# Designing a minibinder for an alpha/beta hydrolase

The target is an alpha/beta hydrolase: MRFFSGFCFKNEEALFEPYLIKSAFCVAGFSYGAIQAFEYAFTCKERIDTLQLFSPAFFGDKNAKFKKLQTLSFTKNSDAYTQNFMQNCAYPSTFDMQPFFKKGSIEELSELLHYTWDEAHLRSLQERGVNIEVYIGEDDAIINALHVKDFFIPFATVYYLKKVGHILKN

The starting binder is: MSLEDLLEEELEELEEDVTVTSDPETGIVTFSTPDGEIEFHRAQQSEARIRRARFVFIVYLLQRLEEEAQ

Every structure and binding effect here comes from computation, not measurement.

## 1. Glu37Val/Arg49Phe

The starting binder is the first template, the best design so far. Its strand residue Glu37 pairs backbones with the target's Tyr160, while helical Arg49 hydrogen-bonds to the target's Asn131 and Thr157. Does Glu37Val/Arg49Phe favour binding or disfavour it?

The prediction disfavours it. Val37 keeps the pairing, but Phe49 merely rests against Thr157, so the lost hydrogen bonds may be the cost.

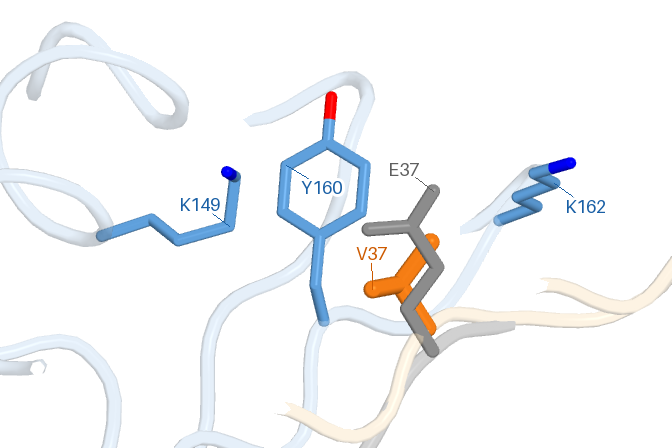
Glu37Val near Lys149, Tyr160 and Lys162, with old side chain gray, new orange and target residues blue. Each close-up shows one of several predicted models, with close polar atoms joined by dashes; a bond that most other predictions lack is treated as absent in the text.

## 2. Phe40Leu/Ala53Gly

Strand residue Phe40 grazes the target's Ala156 and Thr157, and helical Ala53 grazes its Tyr159. Is Phe40Leu/Ala53Gly good or bad for binding?

Good, as predicted, and this becomes the template. Leu40 settles against Thr157 and Tyr159. The binder shifts, giving up backbone bonds from its Thr33 and Asp35; its Glu37 now pairs with the target's Lys162 and its Glu39 with Tyr160. Smaller side chains may permit this realignment.

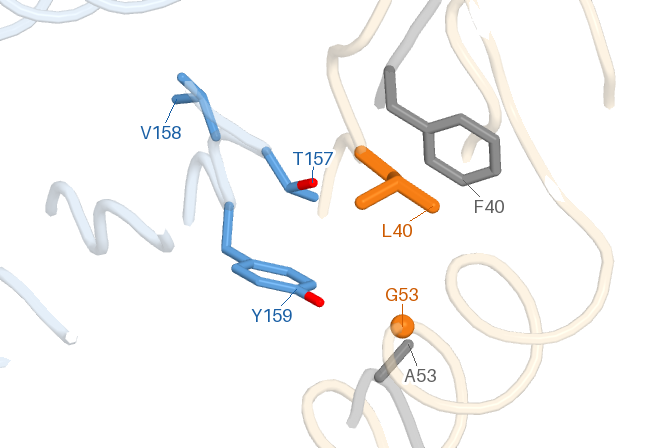
Phe40Leu/Ala53Gly near Thr157, Val158 and Tyr159, with the old binder overlaid on the new pose.

## 3. Glu39Ile/Gln63Val

Besides its backbone pairing, Glu39 forms a salt bridge with the target's Lys162. Helical Gln63 hydrogen-bonds to the target's Tyr19. Does Glu39Ile/Gln63Val help or harm binding?

It is predicted to harm it. In a different pose, Ile39 pairs with the target's Val158 and Val63 has no lasting contact. The lost charge may have held the strand in register.

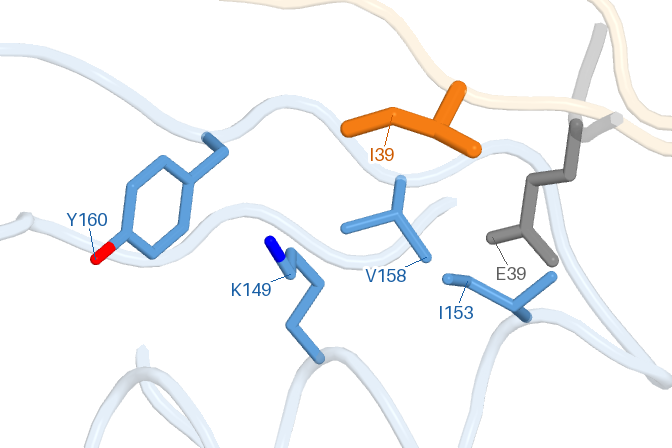
Glu39Ile near Lys149, Ile153, Val158 and Tyr160, with the old binder overlaid on the new pose.

## 4. Ala43Glu

Ala43, in a binder loop, makes no lasting target contact. Would you expect Ala43Glu to destabilise the complex?

No, the complex is predicted to be stabilised, and the template takes this replacement. Glu43 only brushes the target's Ile153 and Pro154, which hardly explains the gain.

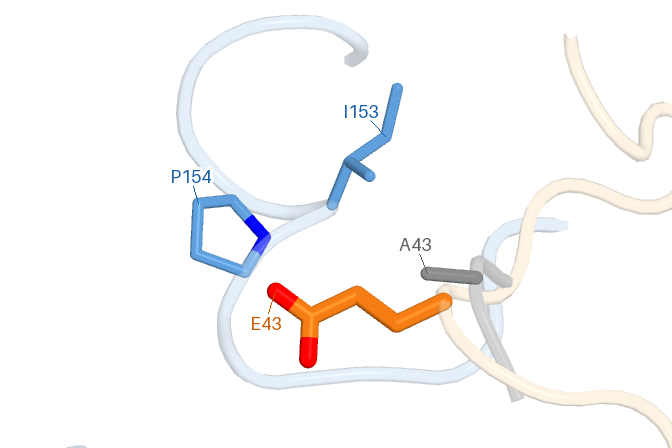
Ala43Glu beside Ile153 and Pro154.

## 5. Val56Met/Tyr60Met

On the binder's helix, Val56 nestles among the target's Tyr19, Tyr135 and Tyr159. Tyr60 lies against the target's Leu161 and hydrogen-bonds to its Lys162 backbone. Does Val56Met/Tyr60Met favour binding?

It strongly disfavours predicted binding, and the candidate cannot be placed reliably. Methionine may be too long for valine's niche, and it lacks tyrosine's hydroxyl.

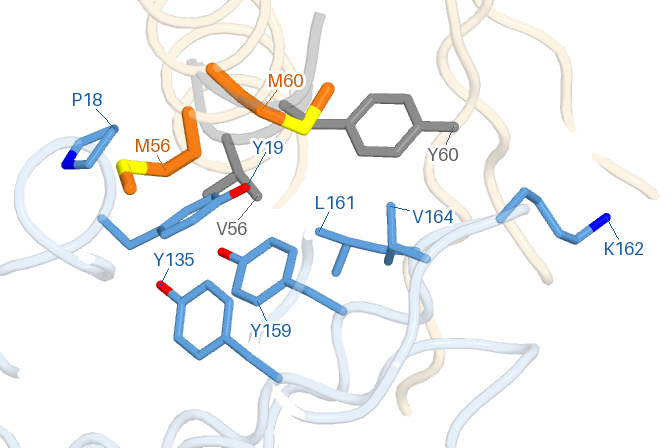
Val56Met/Tyr60Met with Pro18, Tyr19, Tyr135, Tyr159, Leu161, Lys162 and Val164.

## 6. Arg49Lys/Val59Pro/Glu67Ser

Along the same helix, Arg49 hydrogen-bonds to the target's Asn131, Val59 covers its Pro18 and Tyr19, and Glu67 engages its Lys169 and Asn170. Good or bad: Arg49Lys/Val59Pro/Glu67Ser?

Very bad for predicted binding. All three positions lose hold of the target. Proline is the likeliest cause, since it interrupts a helix's backbone hydrogen bonding.

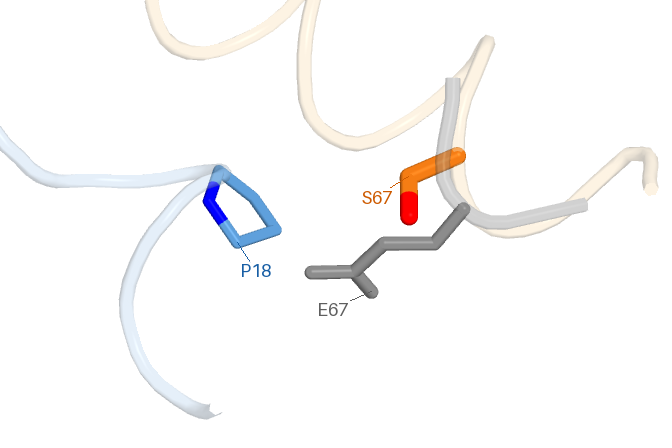
Glu67Ser, with Pro18 drawn and the old binder overlaid on the new pose.

## 7. Ile38Glu/Glu39Lys/Leu40Val

These strand residues meet the target's Leu161, its Tyr160 and Lys162, and its Thr157 and Tyr159, respectively. Does Ile38Glu/Glu39Lys/Leu40Val help or harm?

It greatly harms predicted binding, leaving no trustworthy pose. Plausibly, Glu38 puts charge against a hydrophobic surface, Lys39 repels Lys162, and Val40 reaches less far.

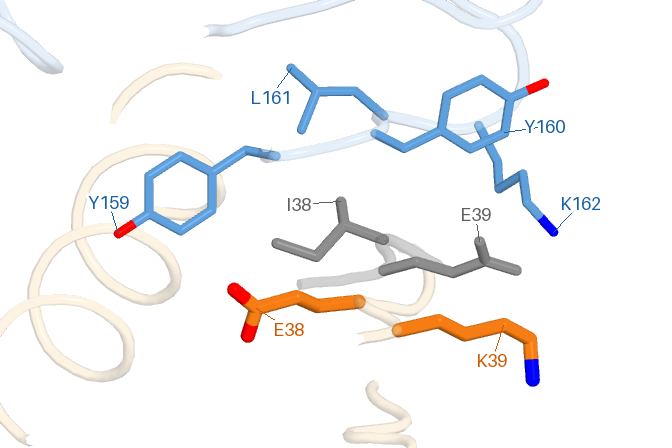
Glu39Lys and Ile38Glu near Tyr159, Tyr160, Leu161 and Lys162, with the candidate overlaid on the earlier pose.

## 8. Arg42Ser/Glu67Ser

Loop residue Arg42 leans on the target's Thr157. Glu67 forms a salt bridge with the target's Lys169 and hydrogen-bonds to its Asn170 backbone. Would Arg42Ser/Glu67Ser destabilise the complex?

No, it is computed to be more stable, and both serines join the template. They make only glancing contacts, but the binder's Glu43 and Arg64 now rest against the target's Pro154 and Val164, respectively. Shorter side chains may let neighbours settle.

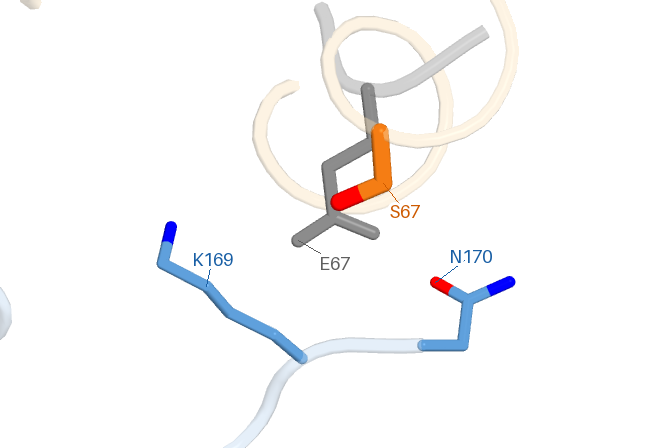
Glu67Ser beside Lys169 and Asn170.

## 9. Leu40Phe/Phe55Tyr

Leu40 sits against the target's Tyr159, and helical Phe55 skims its Pro18. Does Leu40Phe/Phe55Tyr favour or disfavour binding?

It is predicted to disfavour it. Phe40 adds contact with the target's Thr157 and Tyr55 hydrogen-bonds to the Pro18 backbone, but the binder's Arg49 loses its bond to Thr157. The ring at 40 may crowd this spot.

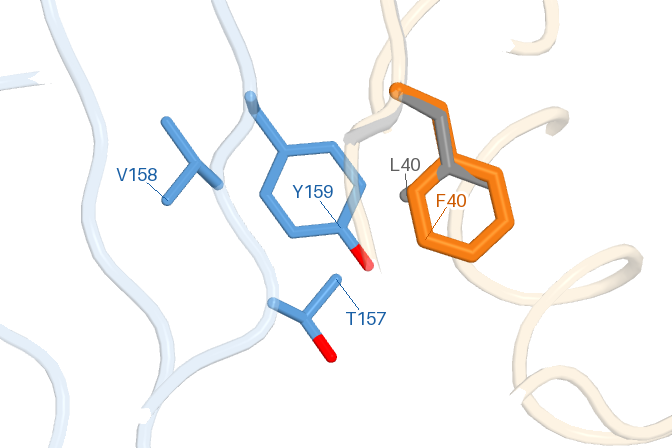
Leu40Phe near Thr157, Val158 and Tyr159.

## 10. Glu37Tyr

Glu37 holds the target's Lys162 through backbone pairing and a salt bridge. Is Glu37Tyr good or bad for binding?

Very bad, by prediction. Tyr37 still touches and hydrogen-bonds to Lys162, but the pairing and salt bridge vanish, as does the binder's Glu39 bridge. This lysine seems to need acidic partners.

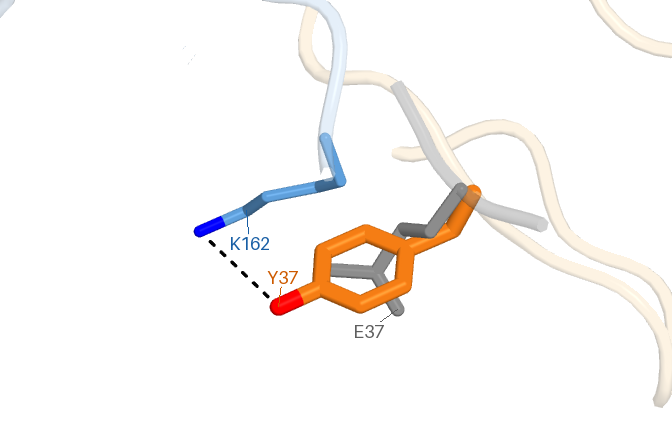
Glu37Tyr beside Lys162.

## 11. Ser2Asn/Arg64Gly

Ser2 has no lasting target contact, while helical Arg64 lies against the target's Val164 and hydrogen-bonds to its Asn170. Does Ser2Asn/Arg64Gly help or harm?

The predicted harm is large. Neither new residue holds the target, the pose shifts, and the binder's Glu37, Arg49 and Arg52 lose polar contacts. Glycine probably removes an anchor and loosens the helix.

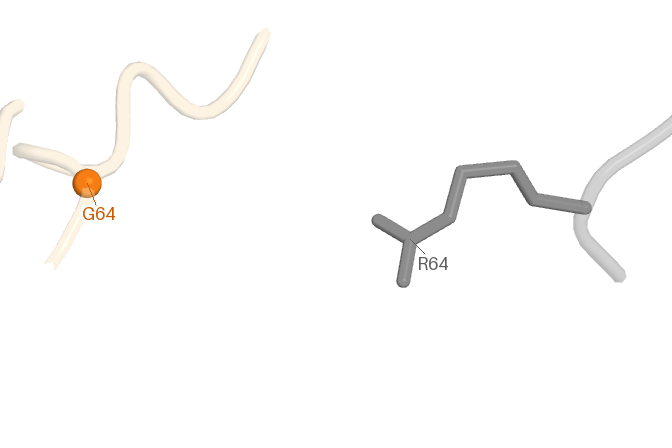
Arg64Gly, with the old binder overlaid on the new pose.

## 12. Glu39Gln/Ser42Asp/Phe55Leu

Glu39 bridges to the target's Lys162, Ser42 brushes its Ala156 and Thr157, and Phe55 skims its Pro18. Would you expect Glu39Gln/Ser42Asp/Phe55Leu to destabilise the complex?

Yes, destabilisation is predicted. Asp42 gains a hydrogen bond to Thr157, while Leu55 loses touch. Neutral Gln39 keeps its backbone pairing but drops the salt bridge, perhaps the main cost.

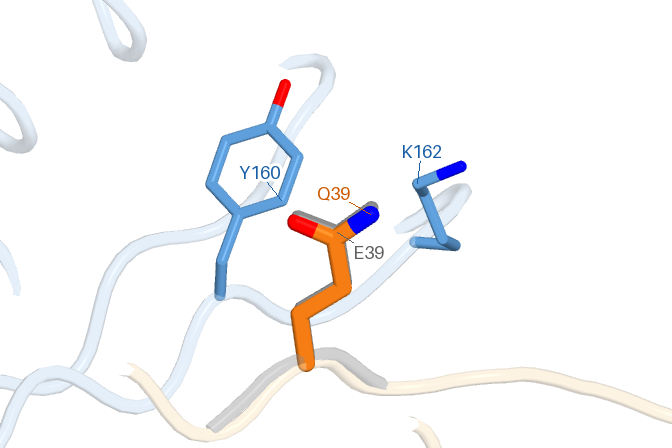
Glu39Gln near Tyr160 and Lys162.

## 13. Glu4Met/Glu37Met/Glu39Asn

Glu4, on the first helix, has no lasting target contact; Glu37 and Glu39 both bridge to the target's Lys162. Does Glu4Met/Glu37Met/Glu39Asn favour binding?

No, the model disfavours it. Met4 reaches the target's Pro18 and the backbone pairing survives, but apparently these cannot make up for leaving Lys162 without its acidic partners.

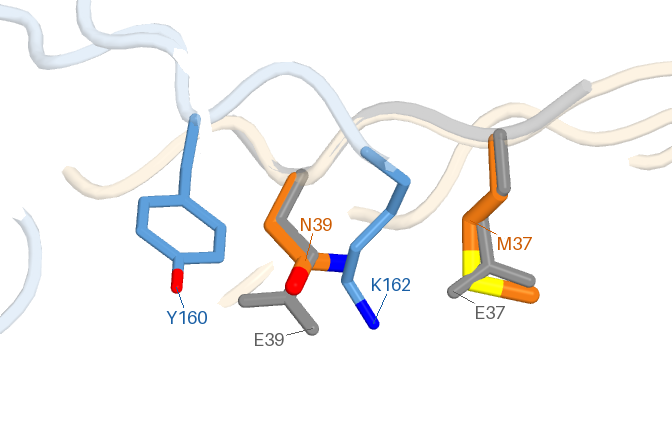
Glu39Asn and Glu37Met near Tyr160 and Lys162.

## 14. Glu37Asp/Arg52Gln

Glu37 bridges to the target's Lys162. Helical Arg52 bridges to the target's Glu133, hydrogen-bonds to its Tyr135 and Tyr19 backbone, and touches its Ile21. Good or bad: Glu37Asp/Arg52Gln?

Predicted binding is far worse. Asp37 keeps the pairing but not the salt bridge, and Gln52 retains none of arginine's contacts. Both are probably too short, and glutamine also lacks the charge.

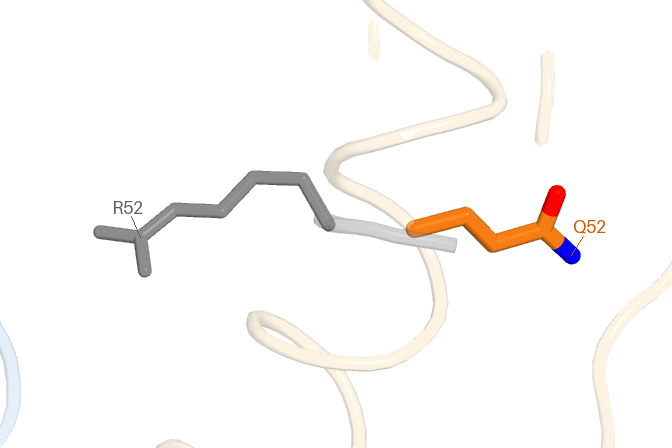
Arg52Gln, with the old binder overlaid on the new pose.

## 15. Val59Asn/Arg64Val

Val59 covers the target's Pro18 and Tyr19, and Arg64 meets its Val164 and Asn170. Does Val59Asn/Arg64Val help or harm?

Neither, really, in the prediction, so the template stays. Asn59 keeps Pro18 and Val64 still touches Asn170. New contacts from the binder's Tyr60 and Gln63 to Tyr19 may offset the losses.

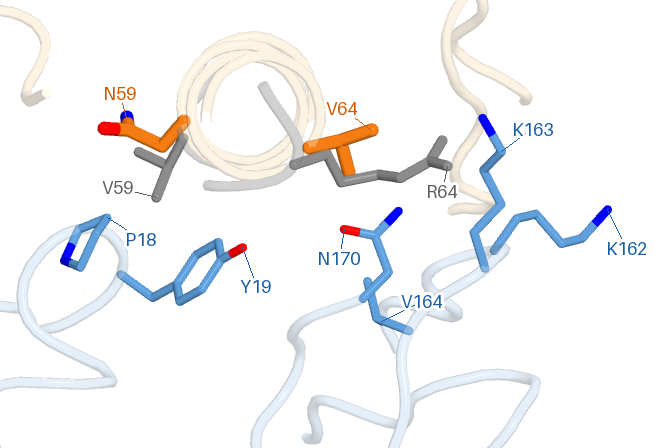
Arg64Val and Val59Asn with Pro18, Tyr19, Lys162, Lys163, Val164 and Asn170.

## 16. Glu37Lys/Arg64His

Glu37 neutralises the target's Lys162, and Arg64 hydrogen-bonds to its Asn170. Would Glu37Lys/Arg64His destabilise the complex?

Yes, it is modelled as less stable. Lys37 keeps the backbone pairing but sets like charges together, and His64 scarcely reaches Asn170. Either could contribute.

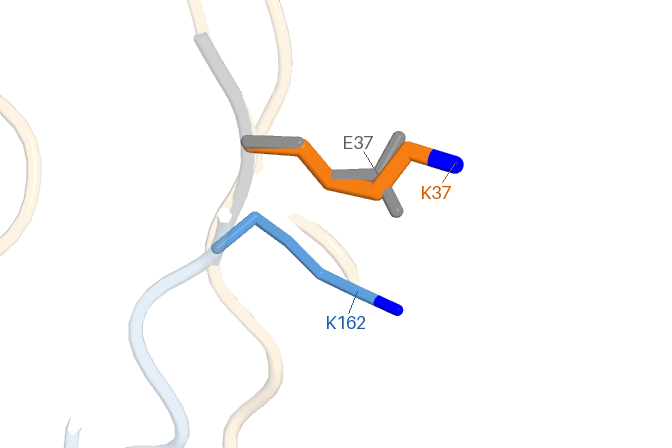
Glu37Lys beside Lys162.

## 17. Arg64Pro

Arg64 ties the late part of the binder's helix to the target's Val164 and Asn170. Does Arg64Pro favour or disfavour binding?

It heavily disfavours predicted binding. Pro64 loses contact, the pose shifts, and the binder's Glu37, Arg49 and Arg52 shed the same polar contacts as with glycine. Both results suggest that this helix must stay intact.

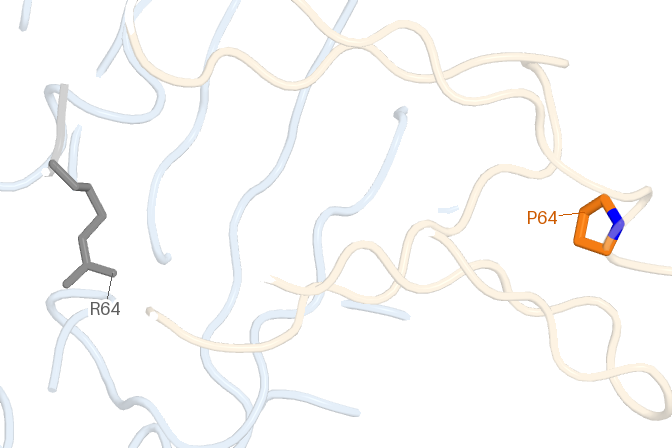
Arg64Pro, with the old binder overlaid on the new pose.

## 18. Val18Ile/Asp35Leu/Arg64Met

The binder's loop residues Val18 and Asp35 have no lasting target contact, while Arg64 meets the target's Val164 and Asn170. Is Val18Ile/Asp35Leu/Arg64Met good or bad for binding?

Good, according to the prediction, and all three are kept. Ile18 stays clear, Leu35 grazes the target's Lys163, Met64 lies against Lys163 and Asn170, and the binder's Ser67 hydrogen-bonds to Asn170. Methionine suits helices and may avoid repelling Lys163, though its own share is unknown.

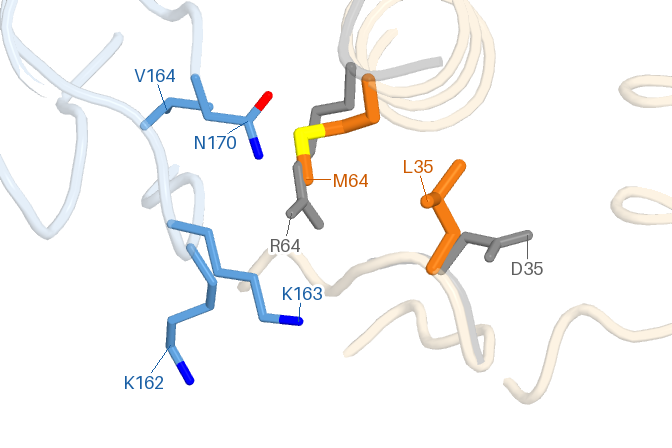
Arg64Met and Asp35Leu near Lys162, Lys163, Val164 and Asn170.

## What the target wants

The best design, predicted to bind far better than the start and with a confidently modelled interface, is: MSLEDLLEEELEELEEDITVTSDPETGIVTFSTPLGEIELHSEQQSEARIRRGRFVFIVYLLQMLESEAQ

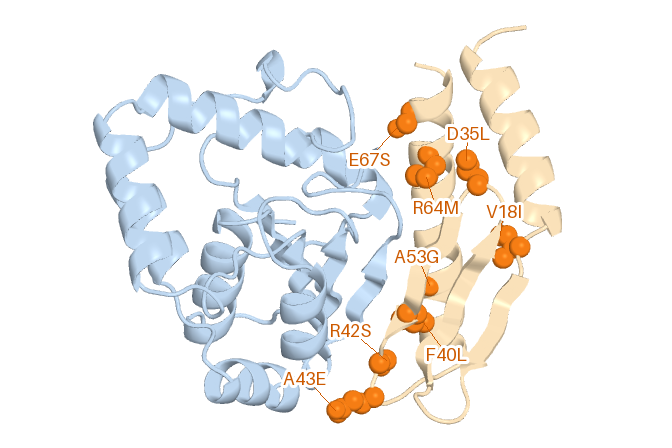
The final complex, target pale blue and binder pale orange, with changed side chains as orange spheres.

The predictions favour a binder strand paired with the target's Val158, Tyr160 and Lys162. Glutamates at binder positions 37 and 39 meet Lys162, while aliphatic Ile38 and Leu40 cover the target's Leu161 and Tyr159. The following loop does well with Ser42 and Glu43.

On the binder's helix, they favour Arg49 reaching the target's Thr157, Arg52 reaching Glu133, compact Val56 among the target's tyrosines, Val59 over Pro18 and Tyr19, and Tyr60 against Leu161. Position 64 need not be charged, and serine suffices at 67. Many of these preferences rest on combined replacements.

They argue against removing or reversing the strand's negative charges, shortening Arg52, and placing proline at 59 or 64 or glycine at 64.